User: The target is a DUF402 domain-containing protein from Pseudonocardiaceae, possibly a single domain of it: MPNTSVGNISLKTSGETLKWAPGGEVLYSFWRLDDSLGTVHPARVVADDGDQLLCWVLDGTPIRITTSPDGRSPRQMPLSERFNGPRVPAKSTWRGTSTLRLVFEHRWASVWWFFEPDGTFRNWYVNLEVPWGRDATGVRRVDGVLDVEVFPDGCWSWKDENEVPDALAAGRFDERHLSRLQAEGERMIALAEAGRFPFDGTYCDARPDPEWALPSLPEGLLLA

The starting design is a 63-residue minibinder: MDIEEKRQLLKDAIKISAQAFKDEFFKVYAEVENDPSLTDEERDAFYNLFIEMARANREYQKQ

Backbone model:
Amino acid sequence: MPNTSVGNISLKTSGETLKWAPGGEVLYSFWRLDDSLGTVHPARVVADDGDQLLCWVLDGTPIRITTSPDGRSPRQMPLSERFNGPRVPAKSTWRGTSTLRLVFEHRWASVWWFFEPDGTFRNWYVNLEVPWGRDATGVRRVDGVLDVEVFPDGCWSWKDENEVPDALAAGRFDERHLSRLQAEGERMIALAEAGRFPFDGTYCDARPDPEWALPSLPEGLLLA
Amino acid sequence: MDIEEKRQLLKDAIKISAQAFKDEFFKVYAEVENDPSLTDEERDAFYNLFIEMARANREYQKQ
Repeated sequence: MPNTSVGNISLKTSGETLKWAPGGEVLYSFWRLDDSLGTVHPARVVADDGDQLLCWVLDGTPIRITTSPDGRSPRQMPLSERFNGPRVPAKSTWRGTSTLRLVFEHRWASVWWFFEPDGTFRNWYVNLEVPWGRDATGVRRVDGVLDVEVFPDGCWSWKDENEVPDALAAGRFDERHLSRLQAEGERMIALAEAGRFPFDGTYCDARPDPEWALPSLPEGLLLA
Repeated sequence: MDIEEKRQLLKDAIKISAQAFKDEFFKVYAEVENDPSLTDEERDAFYNLFIEMARANREYQKQ
């Protein structure tokens, strides 16, 4: 029951796709298959046609992460512990880059353009994700663990492949999900090798609207 | 035509063929992605095959 709402989050409305107007605020939220909430990145909408959302996660944006009760983030844990045990919400900050993100309602990836603070395009990041619908606050994804980095010189690499066995064992996704995530990654690599969209230079000179304030992180998301 | 010219023609033909193979990959992937008549098992079989073919094509192109 991947889209079962608890509390304030409703299921998609019948016959109409939620979408957000340019300049608006949305939450780019990562969920688990059991419908528990993980990381949340507030974003500014560039464009949204209900199928594709183009948005900015700006440098300095307050974000939600989860930690162990003793305050360790997943990266601070041994690999054997990263996917298990209790998690509590914590506030953090997206720092060092702004990212333009293209999120597909039906595809098992989003593509992030990383920009340095001076506006220089650094690289693409293919975040492999299970689409998890939309709710009143924004887009919902299940993080697929695997990622692909793509660079302007045509090089690419898989990220976090070593985490897959533990993620499977912990039920973050199953073998069927993994097959689809890996296929999407291979498709994205093929596009990168061919120099085709999204790796063809489109949006590599993009800038957020200078009038946009940082989006806010709703305080309710920090309650355990 | 000397041997080096023949080798270059073969390399060019291989590059064209490898690109046509990738174009077909993108088409079939889109068809499977959008086909509501496929069962989950049929989709899984395709995705596993696609992974194998994409990786094999990449290795072939390195030659």

Where does it sit?

Model: Its second and third helices lie against the target's helical stretch from R176 to A194, an arginine-rich surface flanked by W156 and W158 in strands and H106, R107 and R196 in loops. The structures and all effects on binding are computed estimates, not measurements.

User: The binder's F26, in helix 2, rests against the target's R187, A190 and L191. After F26W, how well does it bind?

Model: Probably far less well. The candidate has no reliable predicted placement, so there are no new contacts to read. The larger indole may not fit where the phenyl ring does.

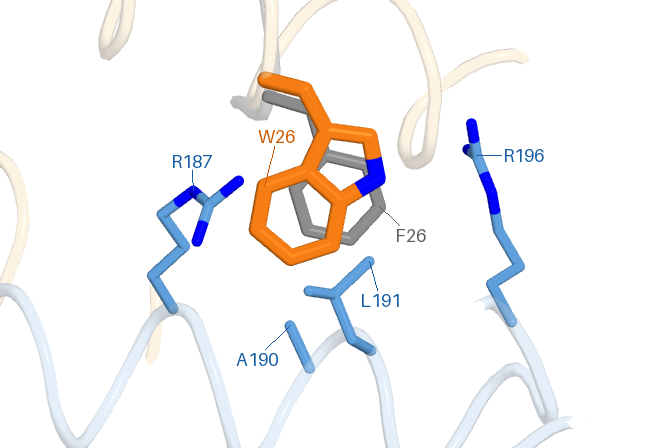
F26W near the target's R187, A190, L191 and R196, with the old side chain gray, the new one orange and target residues blue. These views use one predicted model apiece and draw its polar contacts as dashes; the text counts only contacts that most of the models share.

User: The binder's R43, in helix 3, makes no lasting contact with the target. Does R43E raise, lower or preserve binding?

Model: It raises predicted binding greatly. E43 forms a salt bridge with the target's R176, so the reversal likely trades repulsion for attraction. This candidate becomes the parent sequence.

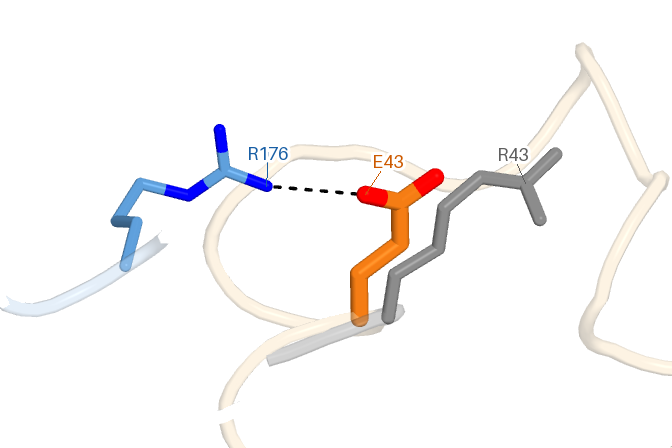
R43E beside the target's R176.

User: The binder's Y29, in helix 2, lies against the target's A183 and R187 and hydrogen-bonds to E184, including its backbone. Is Y29S an upgrade?

Model: No, it's a large predicted downgrade, with no dependable pose. Serine keeps a hydroxyl, but presumably lacks both the reach to use it and the ring that covers the target's helix.

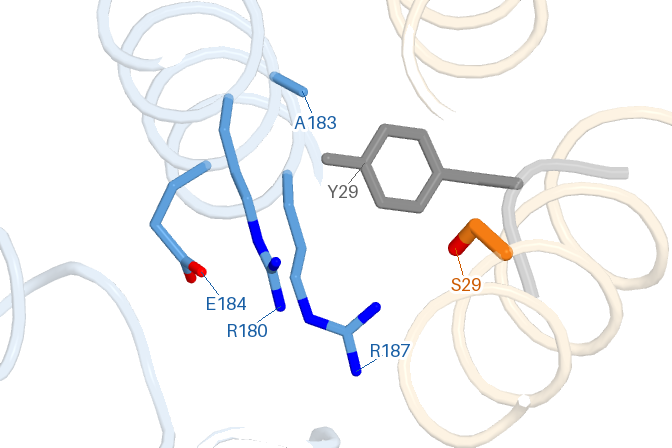
Y29S with the target's R180, A183, E184 and R187.

User: The binder's E33, also in helix 2, pairs with the target's R107 and sits near the like-charged E184. What happens if we go with E33D?

Model: Predicted binding gets weaker. D33 pairs with the target's R180 instead and remains close to E184. The charge is the same, so the shorter side chain may position it less well.

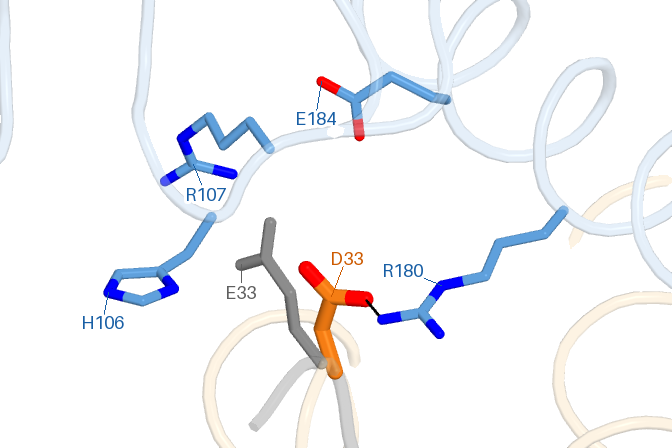
E33D among the target's H106, R107, R180 and E184.

User: The binder's R55, in helix 3, leans on the target's E186 and forms a salt bridge with it. Keep, cut or indifferent on R55E?

Model: Cut; predicted binding worsens. E55 puts negative charge beside E186, likely turning attraction into repulsion. A new contact between the binder's Q19 and the target's A194 doesn't make up for it.

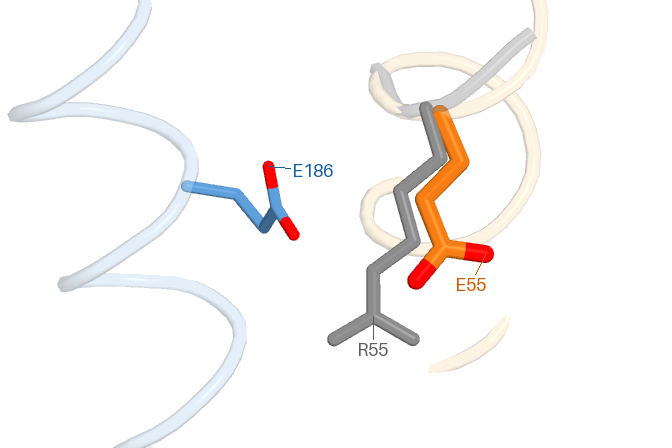
R55E next to the target's E186.

User: The binder's F25, in helix 2, has no consistent target contact, while D44, in helix 3, touches the target's R176 and pairs with its charge. How well does F25Y+D44V bind?

Model: Probably better than the parent sequence. Y25 now lies against the target's R187, and V44 stays against R176 without the salt bridge. Rings and nonpolar side chains can both pack along an arginine, but the mutations come together, so neither can take the credit. Both carry forward.

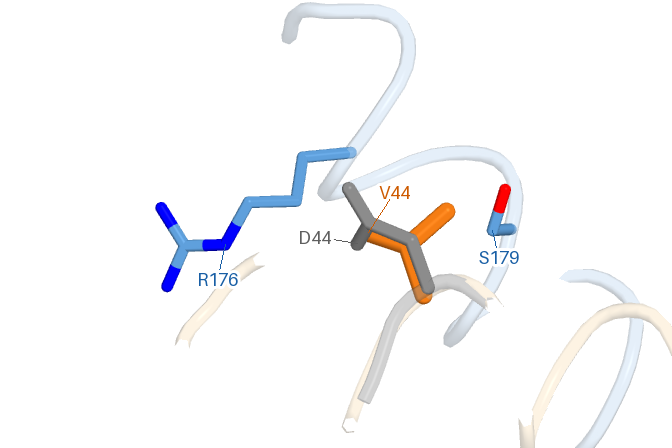
D44V with the target's R176 and S179.

User: The binder's F26 now touches the target's R187, A190, L191 and R196, and E43 only grazes R176. Does F26Y+E43G raise, lower or preserve binding?

Model: It lowers predicted binding sharply. Y26 retains R187 and L191 but loses A190 and R196, and G43 makes no stable contact. Elsewhere, the binder's D35 forms a backbone hydrogen bond with the target's N8, and its D40 meets the target's S5 and V6. The added hydroxyl may crowd the site, while glycine removes a charge and may loosen the helix. Either could be responsible.

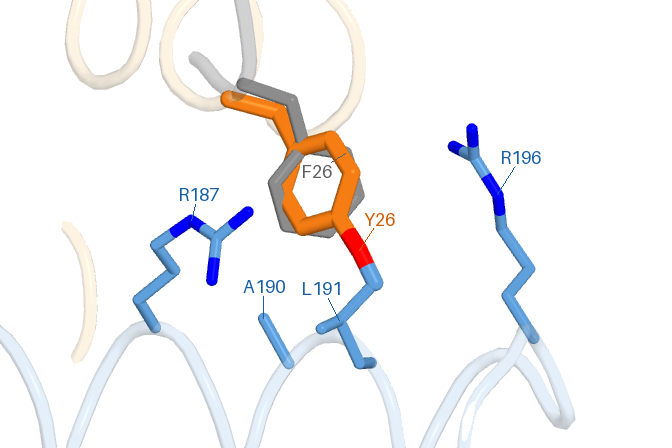
F26Y with the target's R187, A190, L191 and R196.

User: In the current parent sequence, E33 still pairs with the target's R107, near E184. Is E33D an upgrade here?

Model: No, it's a large predicted downgrade. D33 forms salt bridges with both R107 and R180, still near E184, so the contacts don't explain the drop. Aspartate's poorer fit in helices could contribute in both backgrounds.

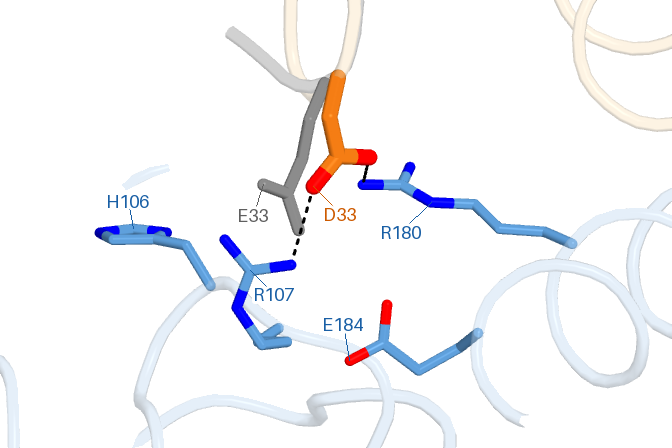
E33D with the target's H106, R107, R180 and E184.

User: The binder's N48, in helix 3, hydrogen-bonds to the target's S179. What happens with N48D?

Model: Predicted binding is roughly unchanged. D48 keeps the hydrogen bond, as either side chain can accept one from serine. The parent sequence retains N48.

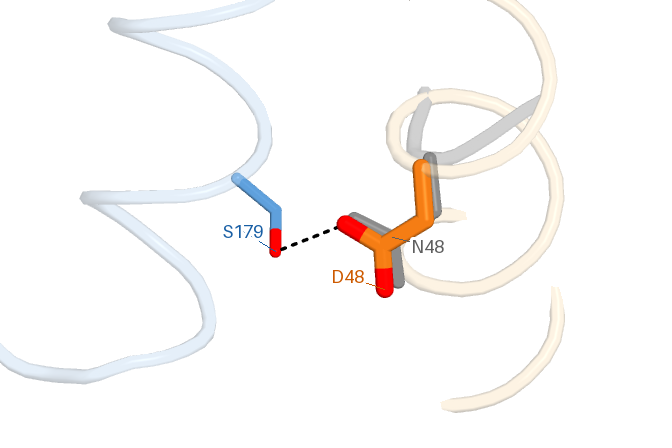
N48D beside the target's S179.

User: The binder's K11, in helix 1, has no regular contact with the target. What's the call on K11E?

Model: Keep; predicted binding improves, making this the parent sequence. E11 doesn't engage the target either. The binder's K22 gains contact with the target's A194, and its I51 gains the target's S179 while losing E186. A more negative binder may suit this arginine-rich site, though no direct contact explains the gain.

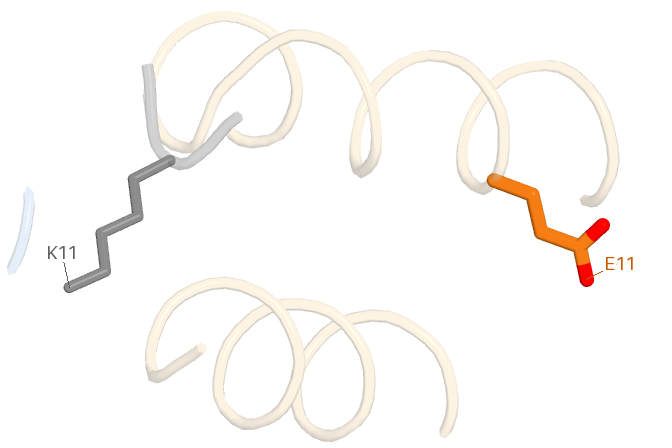
K11E, with the old binder laid onto the new pose and no target residue close enough to draw.

User: With E11 in place, the binder's N48 still hydrogen-bonds to the target's S179. After N48D, how well does it bind?

Model: Probably far less well. D48 keeps that bond, the binder's I51 regains the target's E186, and its Y25 loses the target's A190. These small shifts don't account for such a drop from a previously neutral mutation.

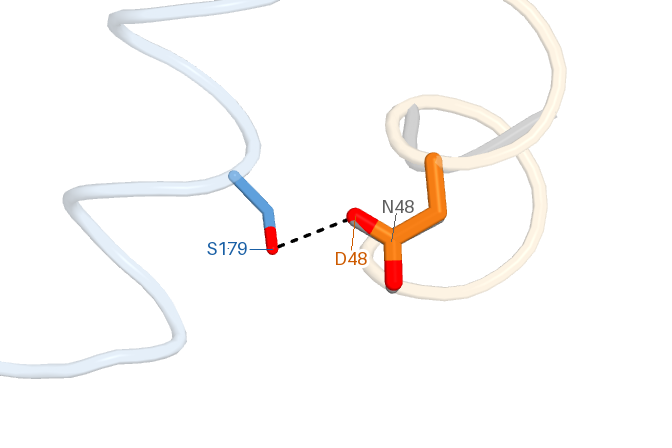
N48D and the target's S179.

User: The binder's E24, in helix 2, makes no persistent target contact. Does E24M raise, lower or preserve binding?

Model: It preserves predicted binding. M24 also stays clear of the target, which likely explains the tolerance, and shows that not every distant charge matters. The parent sequence stays as it is.

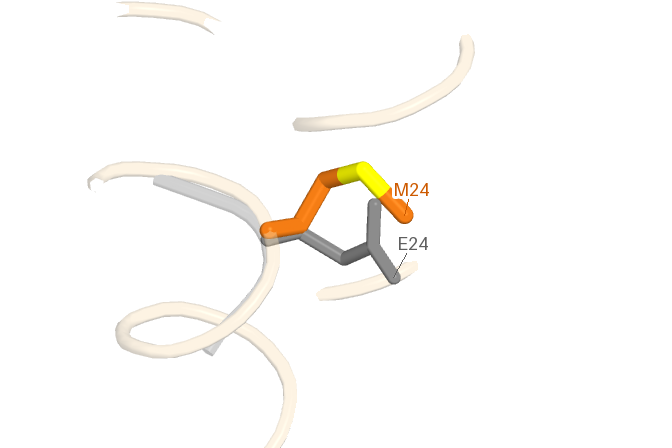
E24M, with no target residue close enough to draw.

User: The binder's Q19, in helix 2, just brushes the target's R196, and N48 bonds to the target's S179. Is Q19E+N48D an upgrade?

Model: No, it's predicted to be a sideways move, and neither mutation is kept. E19 finds no steady partner, and D48 holds on to S179. Q19E might offset a cost of N48D, or that earlier drop might overstate the cost; the contacts can't tell us.

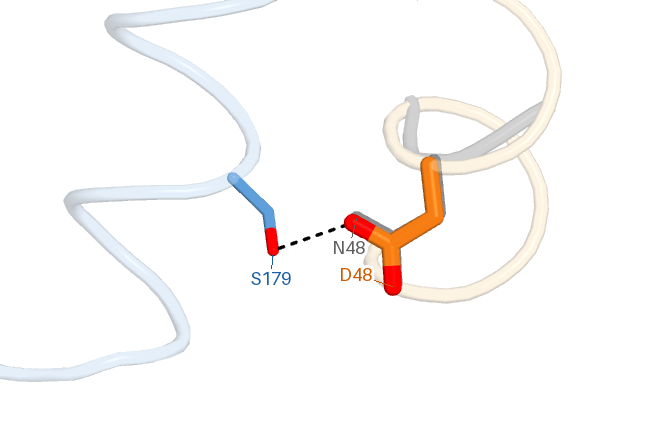
N48D, from the combined candidate, with the target's S179.

User: The binder's K22, in helix 2, lies across the target's A190, E193 and A194, with a salt bridge to E193. What happens with K22Y?

Model: Predicted binding gets weaker. Y22 covers the same residues but offers E193 only a hydrogen bond, suggesting the positive charge matters. The binder's I51 also shifts from the target's S179 to E186, and its A54 loses contact with E186.

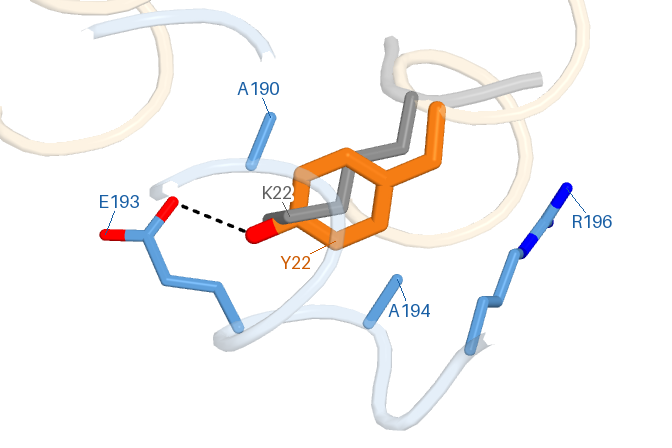
K22Y with the target's A190, E193, A194 and R196.

User: The binder's F26 still sits against the target's R187, A190, L191 and R196. Keep, cut or indifferent on F26L?

Model: Cut; predicted binding worsens. L26 keeps the others but loses R196. The binder's Y25 moves from the target's A190 to E186, and its R55 loses both packing and salt bridge with E186. Given the tryptophan and tyrosine candidates too, this spot seems to suit phenylalanine's particular size and shape.

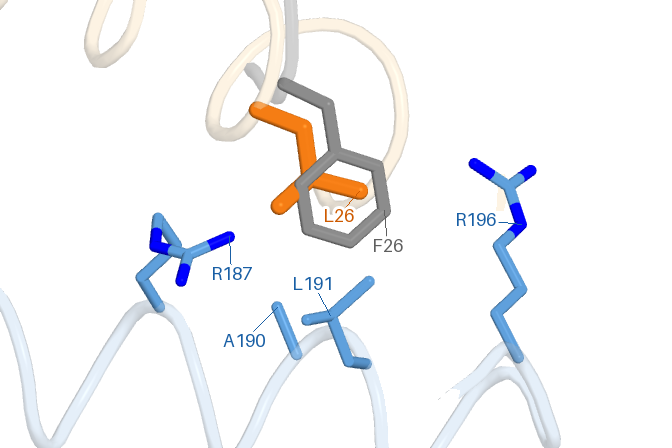
F26L with the target's R187, A190, L191 and R196.

User: Which design comes out best, and what does this target want?

Model: The best carries K11E+F25Y+R43E+D44V: MDIEEKRQLLEDAIKISAQAFKDEYFKVYAEVENDPSLTDEEEVAFYNLFIEMARANREYQKQ

It is predicted to bind far better than the start, with a confidently modelled interface.

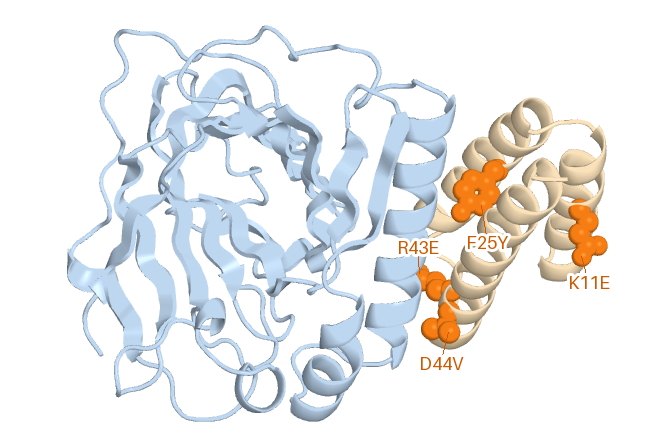
The whole final complex, with the target pale blue, the binder pale orange and side chains that differ from the start as orange spheres.

The predictions favor an aromatic core on the binder's helix 2: phenylalanine at 26 against the target's R187, A190, L191 and R196, and tyrosine at 29 reaching the target's E184. The binder's Y25 and V44 are supported only as a pair.

Around that core, they favor locally matched charges: glutamate at binder position 33 for the target's R107, glutamate at 43 near R176, and positive side chains at 22 and 55 for the target's E193 and E186. Glutamate at 11 also helps, apparently indirectly.

Other modelled contacts go untested. The binder's D23 and D40 pair with the target's R196 and R176, its Y47 and I51 pack around the target's A183, and its R58 reaches the target's W156, E186 and E193.

The predictions argue against resizing the binder's F26, shortening Y29 or E33, and removing the positive charge at 22 or 55. Aspartate at 48 brings no predicted gain and may carry a cost, so asparagine is the safer partner for the target's S179.